# Nanobody Designs Against a DNA-Binding Protein from Bacillota

Target, a DNA-binding protein from Bacillota (possibly one domain of it): MQKIKVCNSLAKIRKSKGYTQIQLSELTGISQQYISSVERGIIVPTIQRAIQLAEVLGECYGNIFYKCIKG

Starting design, a nanobody numbered sequentially along the chain shown: QVQLVETGGGLVQAGGSLRLSCAASGRTISTYWMAWFRQAPGTEREFVALITWGGNAAYADSVKGRFVISRDNDKNMAYLQMNSLKSEDTAIYYCGAIRGGLGPSPFSPSRYSYWGQGTQVTVSS

Structure prediction before any mutation:
Amino acid sequence: MQKIKVCNSLAKIRKSKGYTQIQLSELTGISQQYISSVERGIIVPTIQRAIQLAEVLGECYGNIFYKCIKG
Amino acid sequence: QVQLVETGGGLVQAGGSLRLSCAASGRTISTYWMAWFRQAPGTEREFVALITWGGNAAYADSVKGRFVISRDNDKNMAYLQMNSLKSEDTAIYYCGAIRGGLGPSPFSPSRYSYWGQGTQVTVSS
């Protein structure tokens, strides 16, 4: 079975919306360390965490987290 | 459509406390983010505090540790507890509400669709 790799634009979208990692952490209740790890691709967030991040950023979660095409 | 009314403003000496209330009507606030902004004469409306519908809060650096935002969805109210007040806290305080979802930064007043008429807070030295 082929694994699906998840890519993200979290850092790009967060910065474009004017959030620091600390502000995003405060508003989501997700630790800054978790957010940093997600942005660096070290971890893939749970669906719940992905929705929380998207809600605070005012963005569809599929624009932030998506299937990598080649990678 | 949400109507918002701020109360609780007044004159207070520096170091004192006030609690602002924001009464909402028309719709329940349970699915709204609630925020407080303030505006001193000759300035733009500036962010003070924000509380998500889930209860997480963020504050402007100038008020961190002194102000506490809260909400009571059963009473359809949001609150701002202001402690250790300083003369620079003098302003008209506005309650705002936004629906979650797509939009610009919640720290910008342009993000908010609904505002109250404001309540004056004056901190004397």

Structures and binding effects here are computed from models, and none has been tested by experiment.

## 1. L50→R + G101→R

Q: The starting design is the first baseline. Its L50 is in CDR2 and its G101 in CDR3, but the model cannot place this binder reliably, so their contacts are unknown. What happens when both become arginine, long and positively charged?

A: The design is predicted to bind more weakly, and the baseline stays. The new arginines have no dependable placement either, so contacts cannot explain the drop.

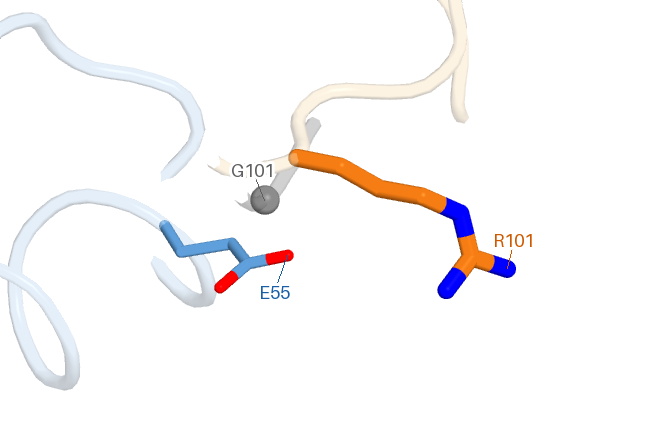
Close-up of G101→R with target residue E55, the old binder laid onto the new pose; the old side chain is gray, the new one orange and the target blue. In every panel, a dashed line is a polar contact in that particular model; the text goes by what most predictions agree on, which may be fewer bonds.

## 2. A57→T + P106→T

Q: Still from the starting design, A57 in CDR2 and P106 in CDR3 both become threonine, which brings a polar hydroxyl to each site. Neither old residue has a reliably modeled contact. Does the added polarity help?

A: It is expected to hurt: the design ranks lower and is not carried forward. The pose remains uncertain, so the cause stays open, as does each substitution's share.

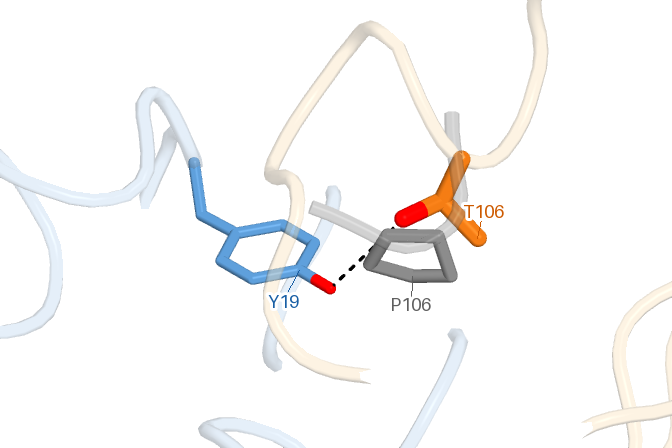
Close-up of P106→T with target residue Y19.

## 3. N56→H + P106→D

Q: N56 in CDR2 becomes histidine, and P106 in CDR3 becomes negatively charged aspartate. The baseline is unchanged, and what these residues touch is still unknown. Better or worse?

A: Predicted affinity decreases, and the starting design remains the baseline. With no trustworthy pose before or after, the model offers no contact-based reason.

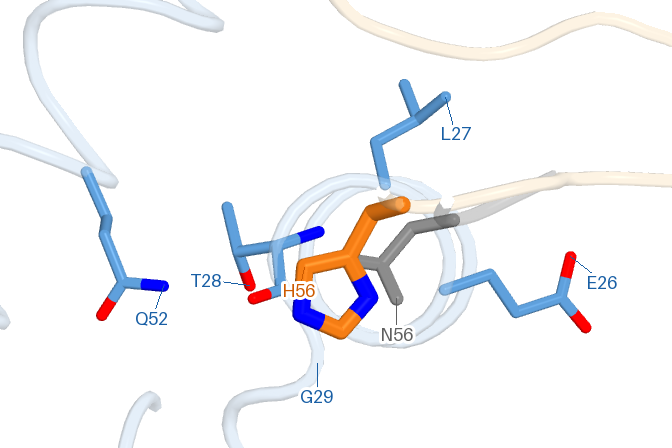
Close-up of N56→H with target residues E26, L27, T28, G29 and Q52.

## 4. L50→M + G103→A

Q: These are gentle changes. L50 in CDR2 becomes methionine, also nonpolar, and G103 in CDR3 gains a single methyl group as alanine. Neither position has a settled contact in the baseline. Can such small steps matter?

A: Apparently so, since the design ranks lower in predicted binding and is set aside. The placement is again too uncertain to say why, or which substitution is responsible.

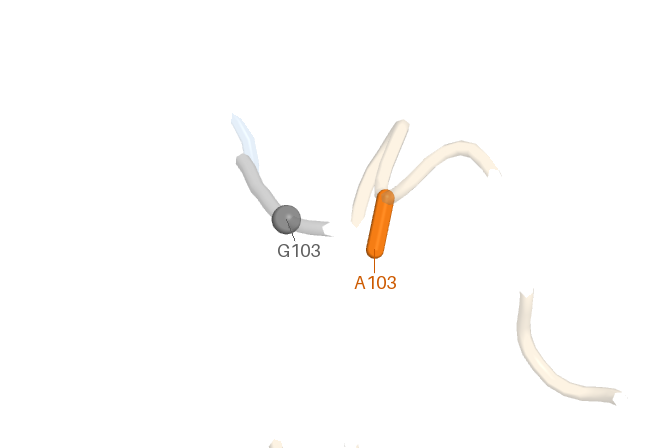
Close-up of G103→A, the old binder laid onto the new pose, with no target residue near enough to be drawn.

## 5. L102→K + S105→Q

Q: Two CDR3 positions change: nonpolar L102 becomes charged lysine, and small S105 becomes the longer, polar glutamine. Their contacts in the starting design are unresolved. What should follow?

A: This design is predicted to bind better, and both substitutions enter the baseline. Q105 now pairs backbone to backbone with the target's K17 through a hydrogen bond and lies against G18 and Y19, while K102 has no lasting contact. The new contacts are all at 105, but the pair was tested together, so credit cannot be divided.

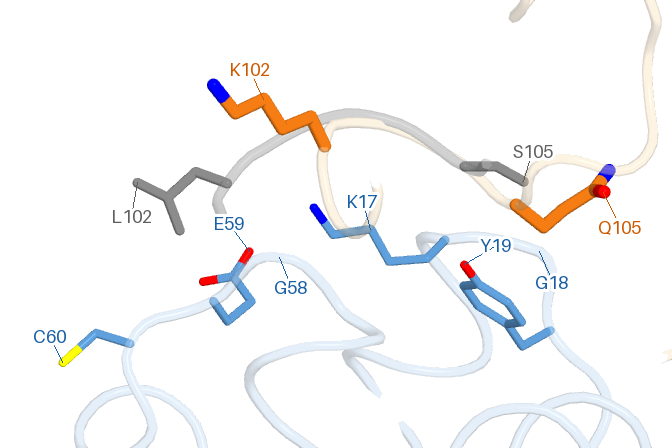
Close-up of S105→Q and L102→K with target residues K17, G18, Y19, G58, E59 and C60.

## 6. A58→T + P106→I

Q: The baseline's contacts can now be read. A58 in CDR2 rests against the target's E26, on a helix, and P106 in CDR3 rests against Y19, in a loop. What if they become threonine and isoleucine?

A: The design is predicted to bind worse, so A58 and P106 are kept. Neither new residue has a reliable placement. Losing the contact between P106 and Y19 may contribute, though the pair cannot be separated.

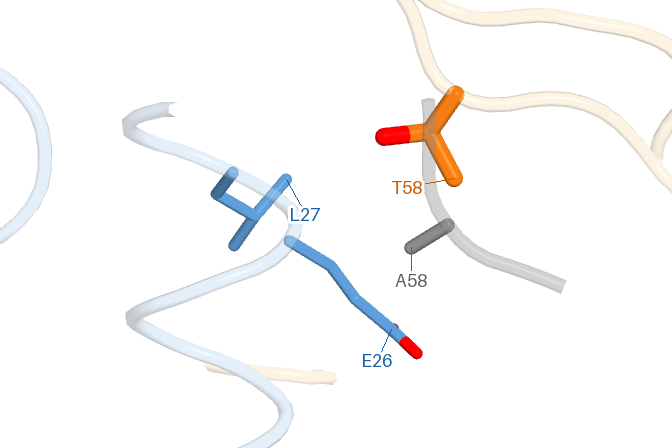
Close-up of A58→T with target residues E26 and L27.

## 7. L50→G + N56→V

Q: In CDR2, L50 packs against the target's helical L27. N56 also packs there, and its side chain hydrogen-bonds to the backbone of L27 and T28. Glycine replaces the first and valine the second. What is lost?

A: Predicted affinity decreases, and the baseline stands. The confident pose disappears. A likely reason is that glycine has no side chain to cover L27 and valine's side chain cannot hydrogen-bond, but the two effects are not isolated.

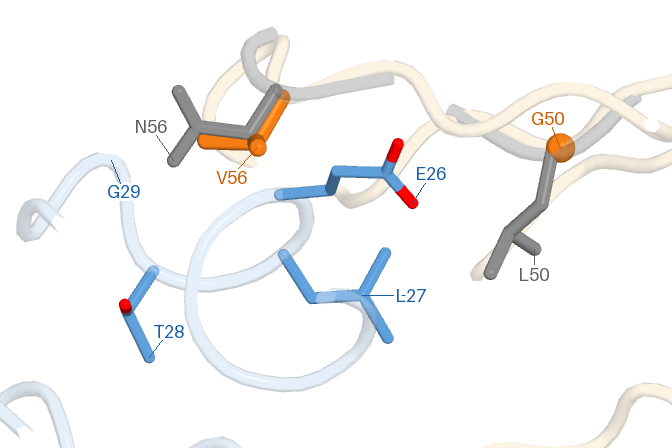
Close-up of N56→V and L50→G with target residues E26, L27, T28 and G29, the variant laid onto the earlier design's pose.

## 8. G103→K + P104→L

Q: G103 and P104, neighbors in CDR3, each make only slight contact with the target's K17. Would the larger side chains of lysine and leucine reach more of the surface?

A: The model suggests not: the design ranks lower for binding, and neither substitution is kept. No reliable contacts replace the old ones. The added bulk may fit poorly beside K17, though this remains an inference.

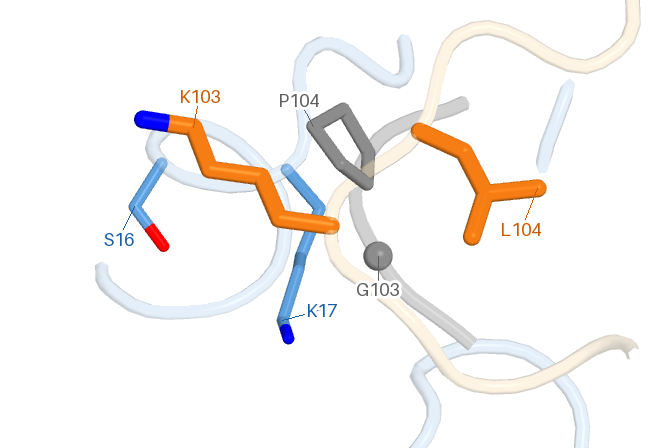
Close-up of P104→L and G103→K with target residues S16 and K17.

## 9. T52→I + R111→G

Q: T52 in CDR2 packs against the target's L27, while R111 in CDR3 has no steady contact. The first becomes isoleucine, the second glycine. Is this a good trade?

A: It is expected to help, and both substitutions join the baseline. I52 still packs on L27, now joined by A58, and G111 touches nothing steadily. Some contacts go: W33 with L27, the N56 hydrogen bond to T28's backbone, and the backbone pairing of Q105 with K17. Isoleucine's more nonpolar side chain probably suits L27 better, but R111→G may also contribute.

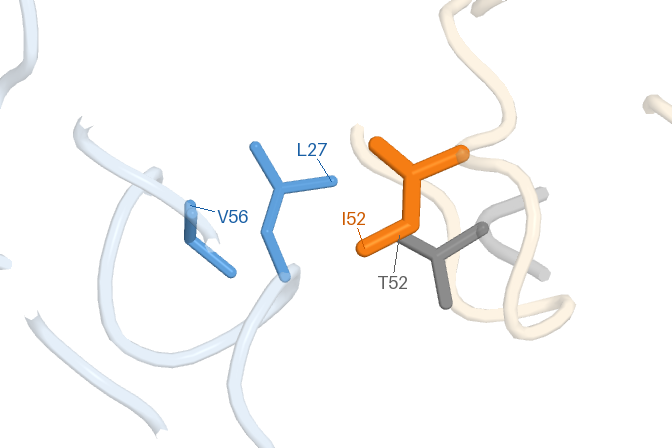
Close-up of T52→I with target residues L27 and V56.

## 10. G103→Y + F107→W

Q: Two CDR3 residues become larger aromatics. G103 lightly touches the target's K17 and L57, and F107 packs against Y19, Q23 and L27. Does more aromatic surface strengthen the interface?

A: The design is predicted to bind far more weakly, and the baseline is unchanged. The confident pose is lost. Since F107 is already aromatic, the extra size at one or both positions is the likelier problem.

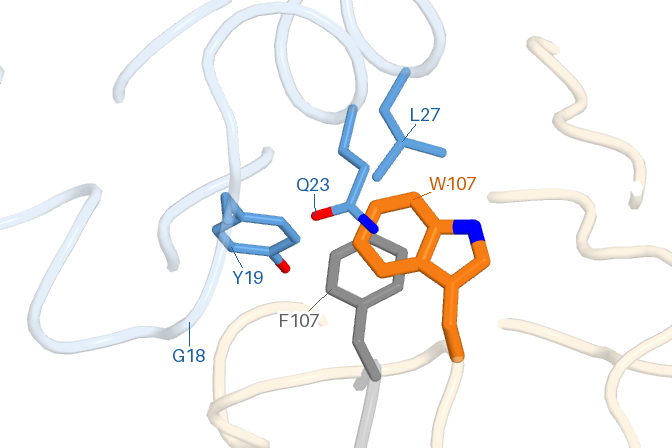
Close-up of F107→W with target residues G18, Y19, Q23 and L27.

## 11. W53→D + Q105→S

Q: W53 in CDR2 makes no steady contact, and Q105 in CDR3 packs against the target's K17. Aspartate replaces the tryptophan, and position 105 returns to the serine of the starting design. Does that undo earlier progress?

A: No; predicted affinity increases, and the baseline takes both substitutions. The side chain of S105 now hydrogen-bonds to K17's backbone, and G101 adds a hydrogen bond to K17 from its own backbone. D53 stays out of contact. The short, polar serine seems to suit this spot, although W53→D could share the credit.

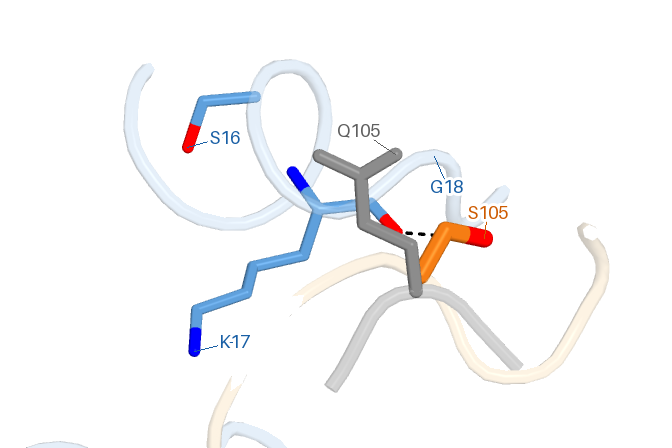
Close-up of Q105→S with target residues S16, K17 and G18.

## 12. M34→L + G54→T

Q: Neither M34 in CDR1 nor G54 in CDR2 steadily touches the target. They become leucine and threonine. Can changes at such positions matter?

A: This design is predicted to bind more tightly and becomes the baseline. T54 only grazes the target's L27, and L34 has no steady contact. So slight a gain in contact does not really explain the improvement.

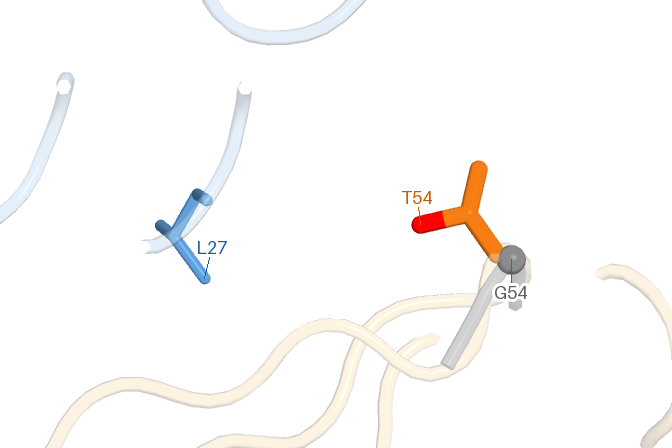
Close-up of G54→T with target residue L27.

## 13. L50→F + A58→I

Q: L50 and A58, both in CDR2, pack against the target's L27. Phenylalanine and isoleucine offer more nonpolar surface. Is bigger better here?

A: The design ranks level with the baseline in predicted binding, so neither substitution is adopted. F50 keeps its contact with L27, and I58 reaches Q23, E26 and L27. However, framework residue K64 loses its salt bridge with the target's E26, and the N56 side chain shifts its hydrogen bond from L27's backbone to E26's. The added nonpolar contact may be offset by the lost charge pairing.

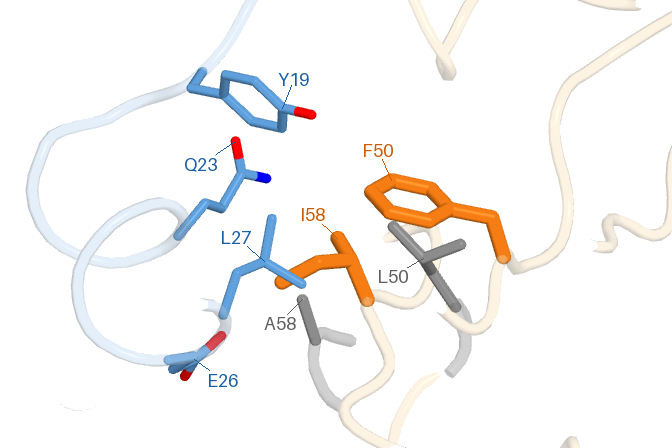
Close-up of A58→I and L50→F with target residues Y19, Q23, E26 and L27.

## 14. T54→I + N56→V

Q: In CDR2, T54 grazes the target's L27, while N56 packs on L27 and hydrogen-bonds to its backbone through the side chain. Both become branched nonpolar residues. Does L27 welcome them?

A: Predicted affinity decreases sharply, and the baseline stays. V56 still packs on L27 but its side chain cannot replace the hydrogen bond, a probable cause of the loss. I54 has no steady contact. Elsewhere, A58 leaves L27 and G103 loses its backbone hydrogen bond to K17. S105 swaps its side-chain bond to K17's backbone for a backbone pairing and gains contact with G18, while F107 gains L27.

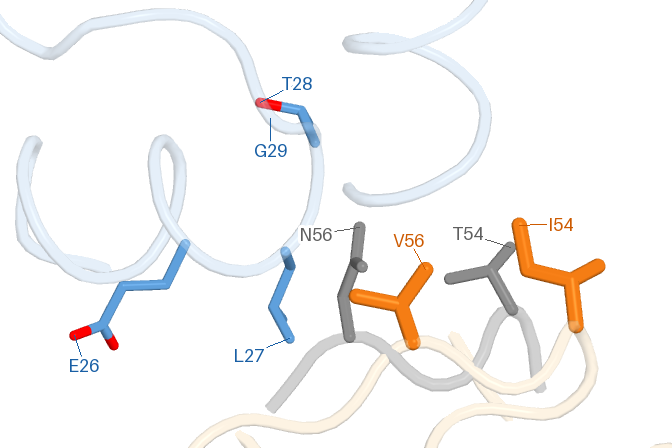
Close-up of N56→V and T54→I with target residues E26, L27, T28 and G29.

## 15. T28→S + I98→R

Q: The binder's own T28, in CDR1, becomes serine, and I98, in CDR3, becomes arginine. Neither old residue has a steady target contact. What should one expect?

A: The design is predicted to bind better, and both substitutions are carried forward. Yet S28 and R98 make no steady contact either, so the interface does not show why.

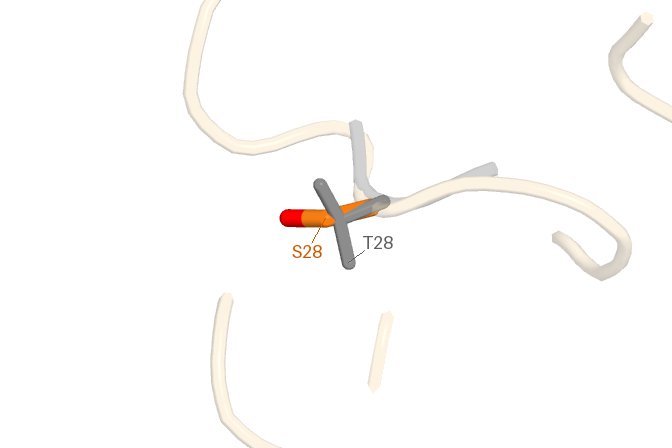
Close-up of T28→S, with no target residue near enough to be drawn.

## 16. N56→D + S105→A

Q: The side chain of N56 hydrogen-bonds to the backbone of the target's L27 and packs on that residue, and the side chain of S105 hydrogen-bonds to K17's backbone. Aspartate adds a negative charge at 56, and alanine removes the hydroxyl at 105. Can the interface absorb this?

A: The design ranks far lower in predicted binding, and the baseline is retained. The binder settles in a different pose, where D56 packs on the target's I47 and hydrogen-bonds to its backbone, while A105 has no steady contact. Alanine's side chain cannot hydrogen-bond, which may help loosen the original arrangement, but N56→D is equally implicated.

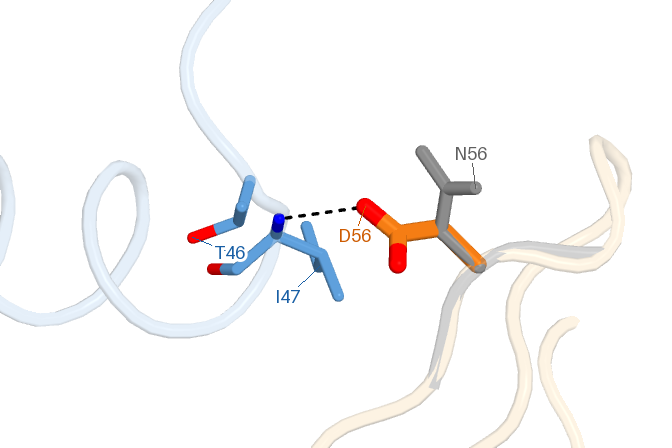
Close-up of N56→D with target residues T46 and I47, the old binder laid onto the new pose.

## 17. L50→G + G103→W

Q: L50 packs on the target's L27, and G103 hydrogen-bonds to K17 through its backbone. Glycine takes away the first side chain, and tryptophan puts a very large one at the second site. What follows?

A: The design is predicted to bind far worse, and neither substitution is kept. G50 and W103 have no steady contact. G101 also loses its backbone hydrogen bond to K17 and F107 its contact with G18, while A58 now packs on E26. Missing nonpolar cover at 50 and excess bulk at 103 are both plausible causes.

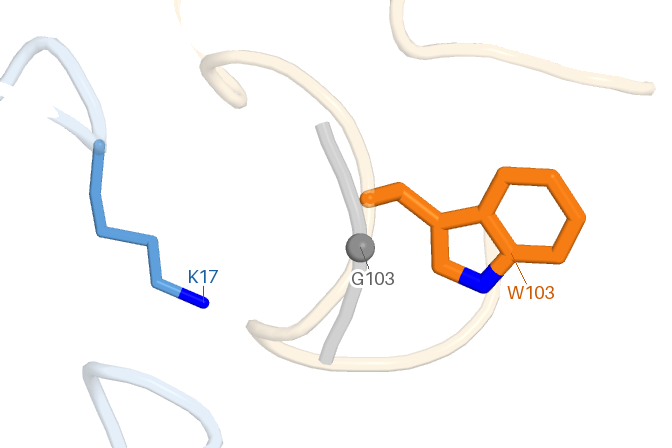
Close-up of G103→W with target residue K17.

## The best design

The best design is the one reached with T28→S + I98→R. Relative to the start it also carries M34→L, T52→I, W53→D, G54→T, L102→K and R111→G, with serine again at 105. It is predicted to bind far more tightly than the starting design, with a confident modeled pose.

Final design: QVQLVETGGGLVQAGGSLRLSCAASGRSISTYWLAWFRQAPGTEREFVALIIDTGNAAYADSVKGRFVISRDNDKNMAYLQMNSLKSEDTAIYYCGARRGGKGPSPFSPSGYSYWGQGTQVTVSS

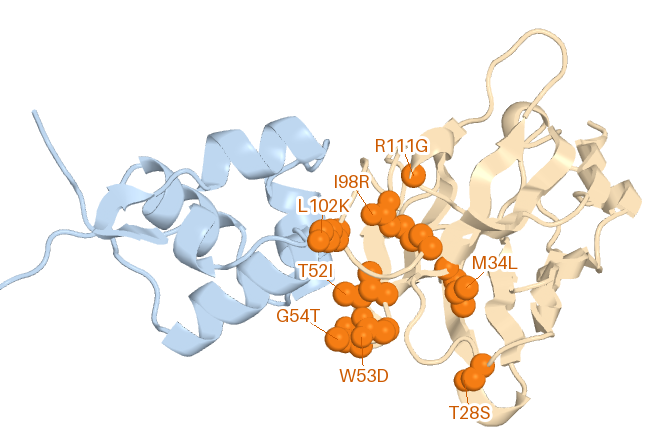
The whole final complex, with the target pale blue, the binder pale orange and the side chains that differ from the start shown as orange spheres.

## What this target wants from a binder

The predictions favor nonpolar CDR2 side chains against the target's L27. Leucine serves at 50: arginine, methionine and glycine all appear in designs that rank lower, while phenylalanine appears in one that ranks level. Isoleucine is favored at 52. Alanine works at 58, where larger residues bring no predicted gain.

Position 56 favors asparagine, which packs on L27 and hydrogen-bonds to its backbone. Histidine, valine and aspartate all come with predicted losses, always alongside another substitution.

In CDR3, the predictions favor a close approach to K17's backbone. Glycine is best kept at 103, since alanine, lysine, tyrosine and tryptophan all accompany lower ranks, and at 101, where only arginine was tried. Serine suits 105; glutamine served in an earlier baseline, but alanine accompanies a large predicted loss. P106 and F107 cover the loop around Y19, and no replacement tried at either is favored. K64, never varied, pairs its positive charge with E26.

What to avoid, then, is bulk at 103, loss of the side chain at 50, and loss of hydrogen-bonding ability at 56 or 105. Some favored substitutions, such as T28→S and I98→R, touch nothing steadily, so their benefit remains unexplained. Because substitutions were tested in pairs, each of these lessons is a lead to test singly.